Interviewer: How does a binder grip a surface that mixes acidic and basic side chains with exposed aromatic rings? That is the problem posed by this DUF3820 family protein from a Desulfobacteraceae bacterium.

The target, possibly one domain of the protein, is: MGGGDPMKMPYGKFKGQDIDKLPSGYLKWVAENFDESRGQGKAICKEADEEYQFREKTGTHFYEEMP

The starting nanobody is: QVQLQESGGGLVQAGGSLRLSCAASGTIRGIYLMGWYRQAPGKEREFVAAIYSDGLLIYADSVKGRFTISRDNAKNTVYLQMNSLKPEDTAVYYCAVIYRYYGSYDPLTYWGQGTQVTVSS

This is the structural model for those sequences.
Amino acid sequence: MGGGDPMKMPYGKFKGQDIDKLPSGYLKWVAENFDESRGQGKAICKEADEEYQFREKTGTHFYEEMP
Amino acid sequence: QVQLQESGGGLVQAGGSLRLSCAASGTIRGIYLMGWYRQAPGKEREFVAAIYSDGLLIYADSVKGRFTISRDNAKNTVYLQMNSLKPEDTAVYYCAVIYRYYGSYDPLTYWGQGTQVTVSS
């Protein structure tokens, strides 16, 4: 139960990476914009939103480093 | 149940260093994050640094480059190396172990009793 595997991004900038390890900016984009009409899109949006909200509650947001 | 024991706090002059330790015991399977928060007098508890179960390290902006979190998996212990300490780092530092429930974003957090860090100018 508590050790369920995270979904991985099916395409895009972070293809193949665990959703719960994405930078917070990209997580927010996925939660708001990922295509829910195709494949596992609804589940991907939900998982991204859940991790984003978890980081809100725990203060653990992180972002890509910018030059 | 999870029990956390912090150690390593103390009084240090600005520019100095301290190393905090936190040993976890009890039912410790399934930890999502383990790390450190701090609370200065009159302020809310704030995030400092943590390590994900898979080893990803995260830091609050205010401590990046000065603090380093690490973990000894054999001892279920995390460490916070604090360098270049400033008076604004003065706080009670709390170890935290955080679980994430399936299908939920609500954390379950266990806290240590805290260790005082005081940085004098």

Designer: It has to cover nonpolar surface without leaving buried charges unpaired. Nothing here is measured; structures and binding effects alike are a model's predictions. Residues are numbered sequentially along each chain, not by an antibody scheme.

Interviewer: Would the Y105W mutant, in CDR3, outcompete the starting design?

Designer: Plausibly not; they look evenly matched. Tryptophan keeps tyrosine's contacts with the target's Glu50, Gln53 and Lys57 but leaves Phe54. The start remains the template, the best design so far, on which each mutant is built.

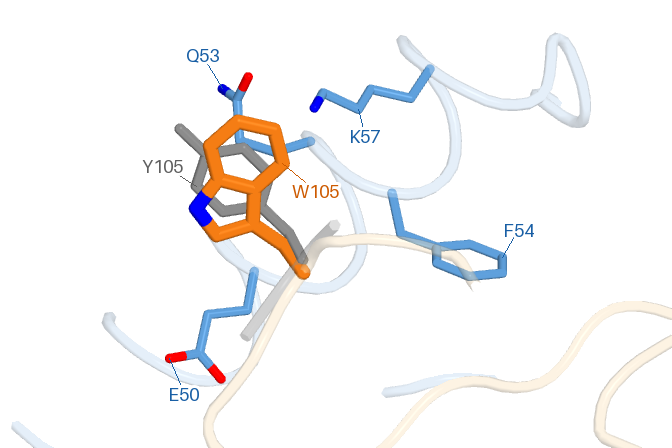
Y105W is shown with the old side chain gray, the new one orange and target Glu50, Gln53, Phe54 and Lys57 blue. The close-ups each come from a single predicted structure, whose polar contacts are dashed; only those that persist from model to model count as bonds in the text.

Interviewer: So if I introduce Y102I in CDR3, does binding go down?

Designer: No, predicted binding holds steady. Isoleucine gives up tyrosine's contact with the target's Met1, which therefore seems dispensable. The template stays.

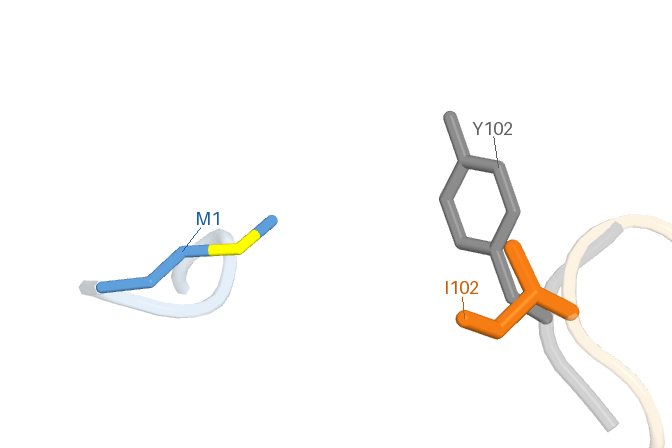
Y102I is shown with target Met1.

Interviewer: How do Y32R and L33F in CDR1, with Y102F, change affinity?

Designer: They probably lower it. In the template, Tyr32 hydrogen-bonds to target Asp20 and Glu51, while Leu33 rests against target Phe54 and Thr60. The mutant cannot be placed reliably, so no single replacement takes the blame.

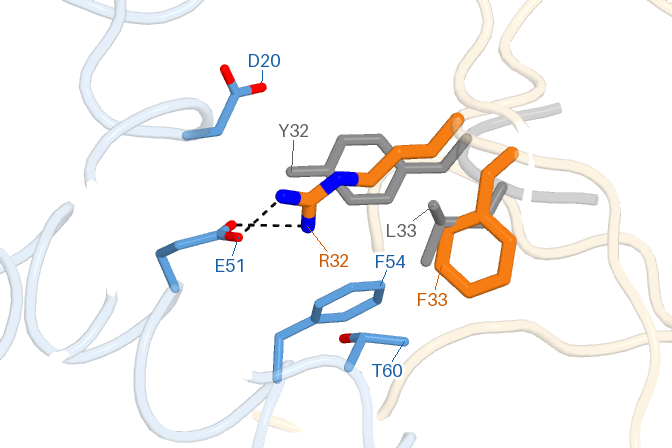
Y32R and L33F are shown with target Asp20, Glu51, Phe54 and Thr60.

Interviewer: Evaluate the effect of I98A, in CDR3.

Designer: Predicted affinity decreases. Isoleucine lies against the target's Phe54 and Thr58. Alanine may be too short to fill that space, though the mutant's placement is uncertain.

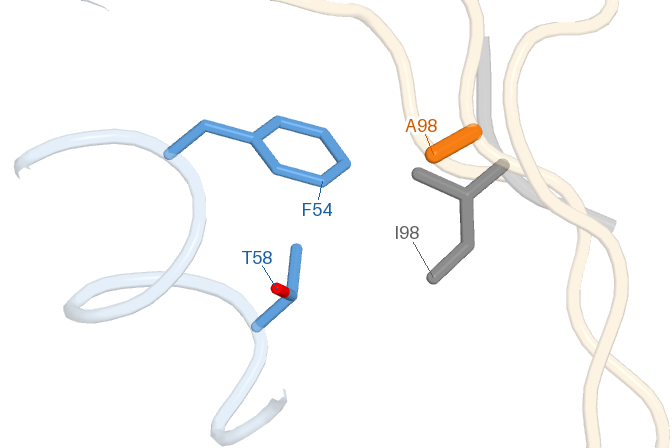
I98A is shown with target Phe54 and Thr58.

Interviewer: Would Y105V outcompete the template?

Designer: Yes, plausibly it would, and it becomes the template. Valine still meets the target's Glu50, Gln53 and Lys57, while both this position and binder Leu33 lose packing against target Phe54. Tryptophan also leaves that ring, without benefit, so the contacts don't explain the gain.

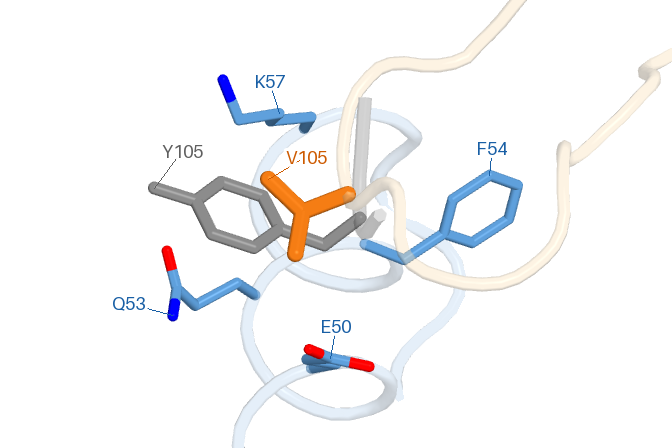
Y105V is shown with target Glu50, Gln53, Phe54 and Lys57.

Interviewer: If I introduce S53F and I58S in CDR2, with Y99T and R100K in CDR3, does binding go down?

Designer: Yes, predicted binding drops sharply. The template's Ile58 covers target Thr60 and Phe62, and its Arg100 forms salt bridges with target Glu50 and Glu51; the other two positions hardly engage. Serine offers less nonpolar surface and lysine fewer hydrogen bonds, but without a dependable pose, those are only candidate causes.

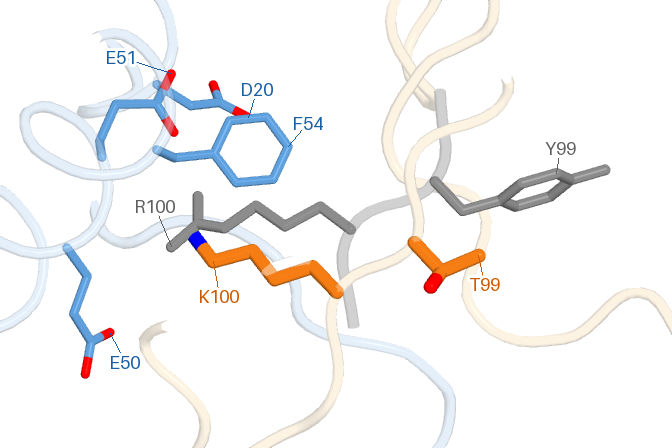
R100K and Y99T are shown with target Asp20, Glu50, Glu51 and Phe54.

Interviewer: How does I31L in CDR1, together with S53I, R100F and V105N, change affinity?

Designer: It probably lowers it greatly. The binder docks differently: its Phe100 meets target Lys13, Tyr26 and Trp29, its Ile53 meets Lys28 and Trp29, and its Asn105 bonds to the backbone of target Gly12. Losing arginine's salt bridges may help dislodge it, though no replacement is isolated.

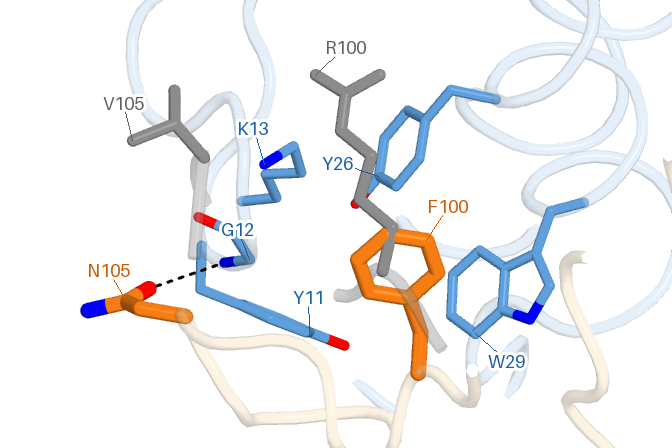
R100F and V105N are shown with target Gly12, Lys13, Tyr26 and Trp29, the old binder laid onto the new pose.

Interviewer: Evaluate Y52F in CDR2, combined with Y99L and V105Y.

Designer: Computed affinity decreases steeply. Lacking a hydroxyl, binder Phe52 keeps its packing against target Lys21 and Phe62 but loses hydrogen bonds to Glu51 and Arg55. The pose shifts, binder Tyr32 lets go of target Glu51 and Phe54, and the other two replacements find no lasting partner. Any of the three could contribute.

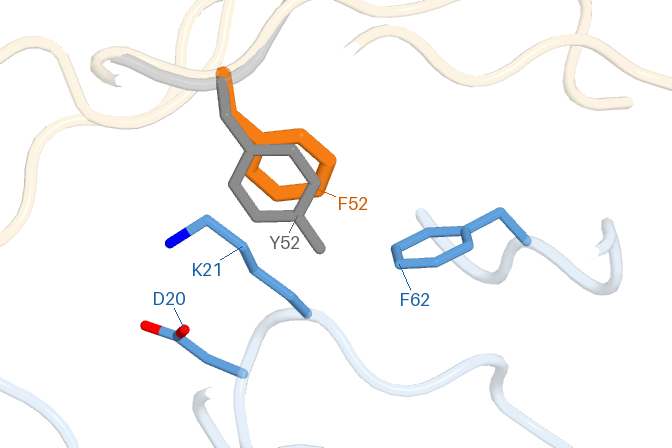
Y52F is shown with target Asp20, Lys21 and Phe62, the old binder laid onto the new pose.

Interviewer: Would L56I, in CDR2, outcompete the template?

Designer: No, plausibly it would lose. Leucine reaches both Lys21 and Phe62 on the target, isoleucine only Lys21. Branching nearer the backbone seems to cost the contact with the ring.

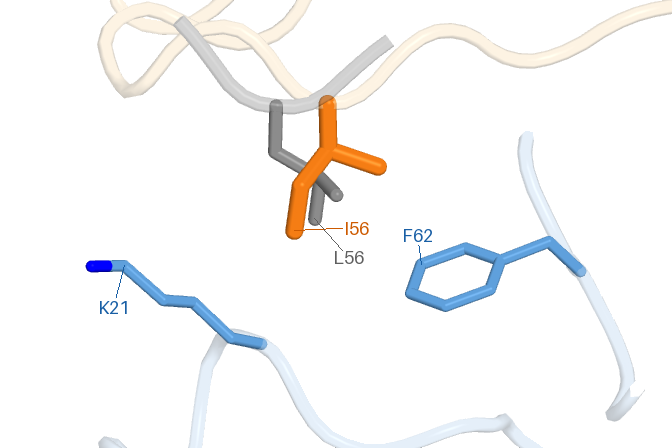
L56I is shown with target Lys21 and Phe62.

Interviewer: So if I introduce Y32K, L56F, Y99I and D106I, across all three CDRs, does binding go down?

Designer: No, it is predicted to go up, and all four enter the template. Binder Lys32 turns tyrosine's hydrogen bonds with target Asp20 and Glu51 into salt bridges, and binder Phe56 keeps target Lys21 and Phe62 covered. Position 99 still only grazes target Phe54, and position 106 gives up its salt bridge to target Lys57. A positive charge between two acids is an appealing explanation, but the credit belongs to the set.

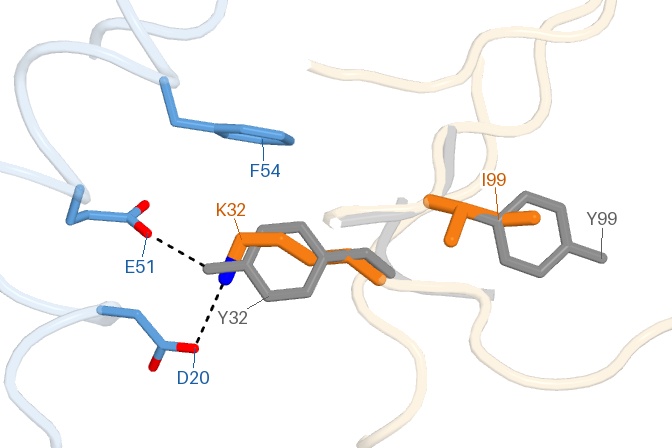
Y32K and Y99I are shown with target Asp20, Glu51 and Phe54.

Interviewer: How does V105H change affinity?

Designer: It probably lowers it. Histidine adds hydrogen bonds to the target's Glu50 and Gln53 and touches Phe54, but binder Tyr52 loses its hold on target Asp20. The new bonds may not repay that loss and the cost of shedding water.

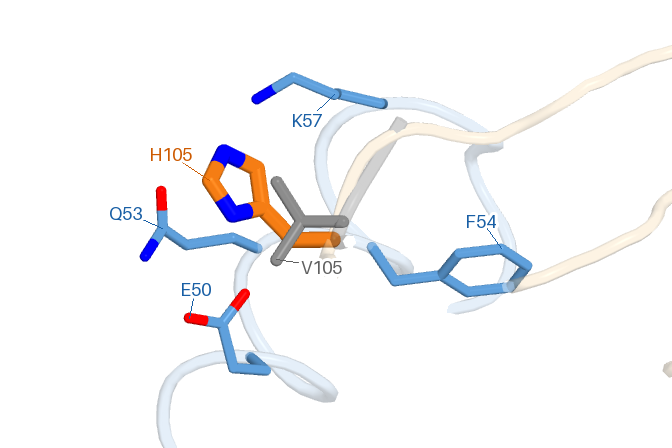
V105H is shown with target Glu50, Gln53, Phe54 and Lys57.

Interviewer: Evaluate M34R, in CDR1.

Designer: No discernible effect is predicted, so the template stays. Neither side chain steadily engages the target, and a new contact between binder Tyr101 and target Met1 brings no evident benefit.

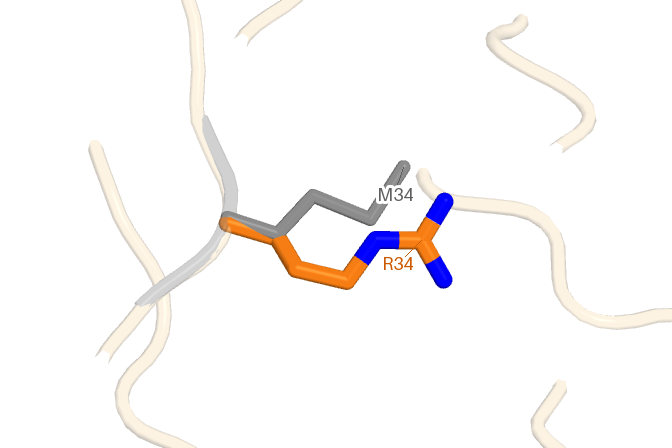
M34R is shown with no target residue close enough to draw.

Interviewer: Would M34R with I28T in CDR1 and T109I in CDR3 outcompete the template?

Designer: Yes, plausibly, and all three carry forward. Only Ile109 reaches the target, brushing its Thr58. Elsewhere, binder Lys64 gains a hydrogen bond to the backbone of target Tyr63, and binder Val105 leaves target Lys57. M34R alone looks neutral, and these contacts don't clearly account for the gain.

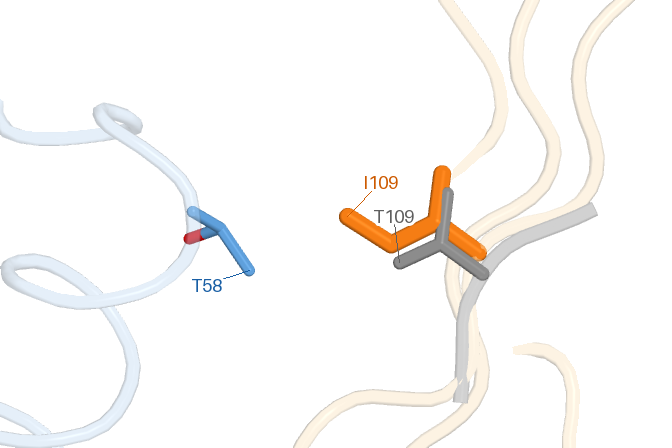
T109I is shown with target Thr58.

Interviewer: If I introduce L33M, does binding go down?

Designer: No, modelled binding goes up, making this the template. Leucine by now only skims the target's Phe54 and Thr60, whereas methionine settles against Thr60. Its longer, flexible chain may fit better, even though binder Ile98 loses contact with target Thr58.

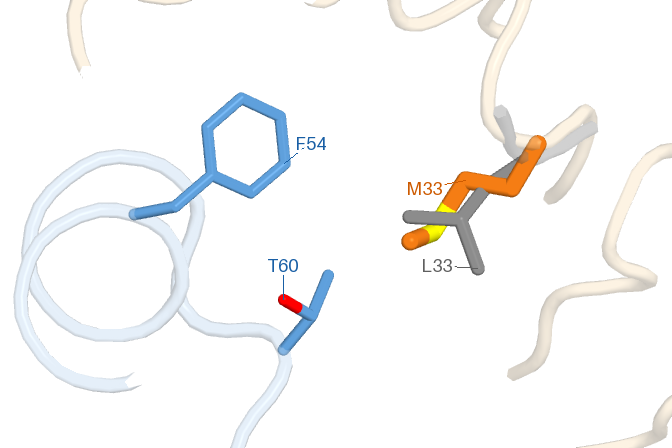
L33M is shown with target Phe54 and Thr60.

Interviewer: How do Y52W, F56Y and I109R change affinity?

Designer: They probably lower it a great deal. Binder Trp52 gains target Phe62, binder Tyr56 trades that ring for a hydrogen bond to target Gln17, and binder Arg109 lies against target Phe54 and Thr58. The pose shifts, parting binder Lys32 from target Glu51 and Phe54. The combined bulk may push the interface out of register.

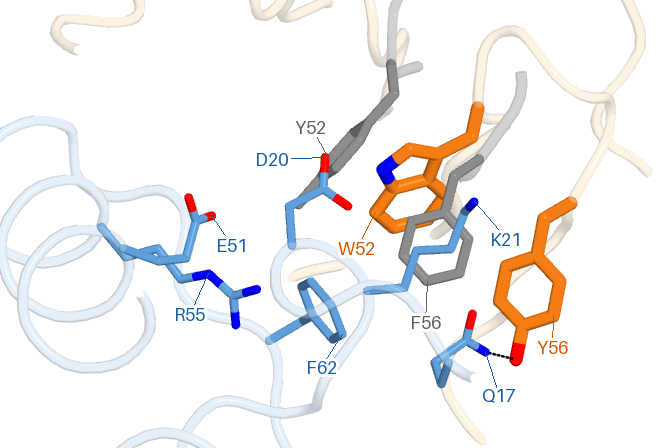
Y52W and F56Y are shown with target Gln17, Asp20, Lys21, Glu51, Arg55 and Phe62.

Interviewer: Evaluate Y52W alone.

Designer: Predicted affinity decreases, though less than in the triple mutant. Tryptophan stays against the target's Asp20 and Lys21 but loses tyrosine's hydrogen bond to the Asp20 backbone. That suggests the hydroxyl matters, consistent with the mutant containing Y52F.

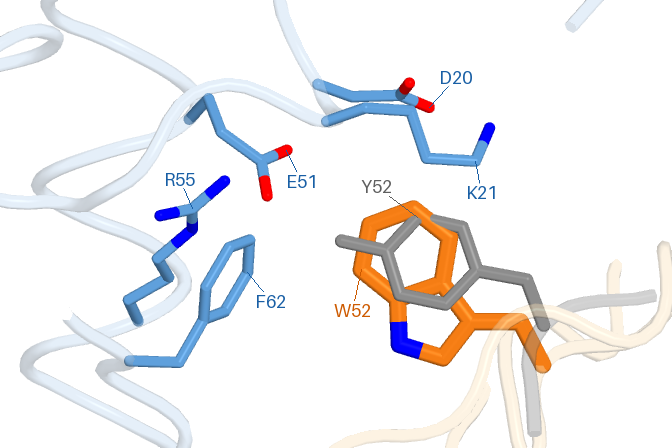
Y52W is shown with target Asp20, Lys21, Glu51, Arg55 and Phe62.

Interviewer: Would R100E outcompete the template?

Designer: No, plausibly it would lose. Glutamate still touches the target's Phe54, but the salt bridges to Glu50 and Glu51 give way to a negative charge beside Glu51, which presumably repels it.

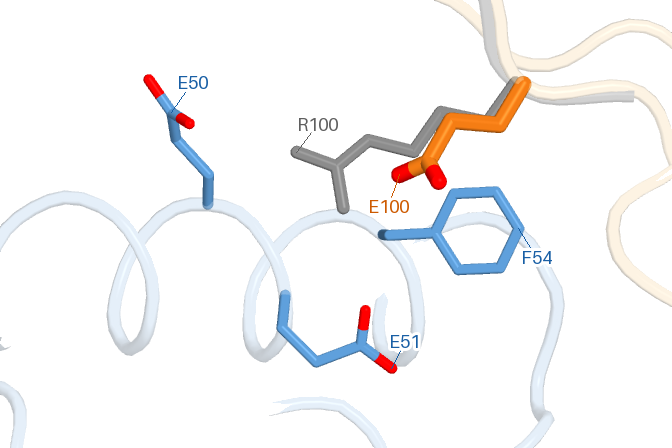
R100E is shown with target Glu50, Glu51 and Phe54.

Interviewer: Which design comes out best overall?

Designer: The one carrying I28T, Y32K, L33M, M34R, L56F, Y99I, V105 in place of tyrosine (Y105V), D106I and T109I. It is predicted to bind far better than the start, with a confidently modelled interface.

Its sequence is: QVQLQESGGGLVQAGGSLRLSCAASGTTRGIKMRGWYRQAPGKEREFVAAIYSDGFLIYADSVKGRFTISRDNAKNTVYLQMNSLKPEDTAVYYCAVIIRYYGSVIPLIYWGQGTQVTVSS

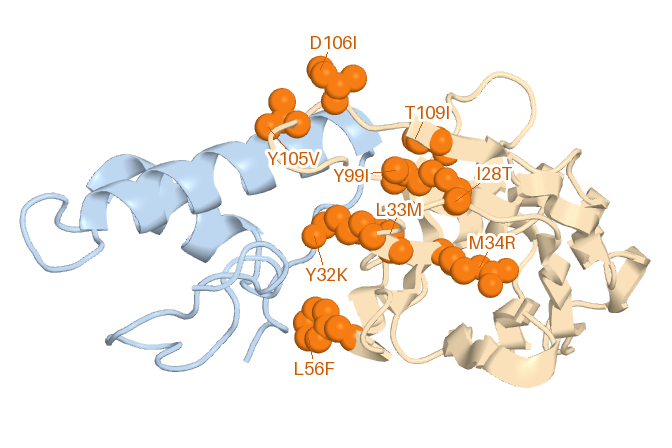
The final complex is shown with the target pale blue, the binder pale orange and side chains that differ from the start as orange spheres.

Interviewer: What does this target want from a binder?

Designer: The predictions favor positive side chains facing its acids: binder Lys32 at target Asp20 and Glu51, and binder Arg100 at target Glu50 and Glu51. Around them they favor nonpolar packing, with the binder's Ile98 and Pro107 on target Phe54, its Met33 on Thr60, and its Phe56 and Ile58 on Phe62. Position 52 does best with tyrosine, which both packs and hydrogen-bonds, and position 105 with valine. The binder's framework residues Tyr37 and Phe47 hold target residues 58 to 60, though neither is varied.

The predictions disfavor an acid at binder position 100, alanine at 98, isoleucine at 56, tryptophan at 52 and histidine at 105. They also warn against combinations that move the binder off its pose, even when new contacts appear.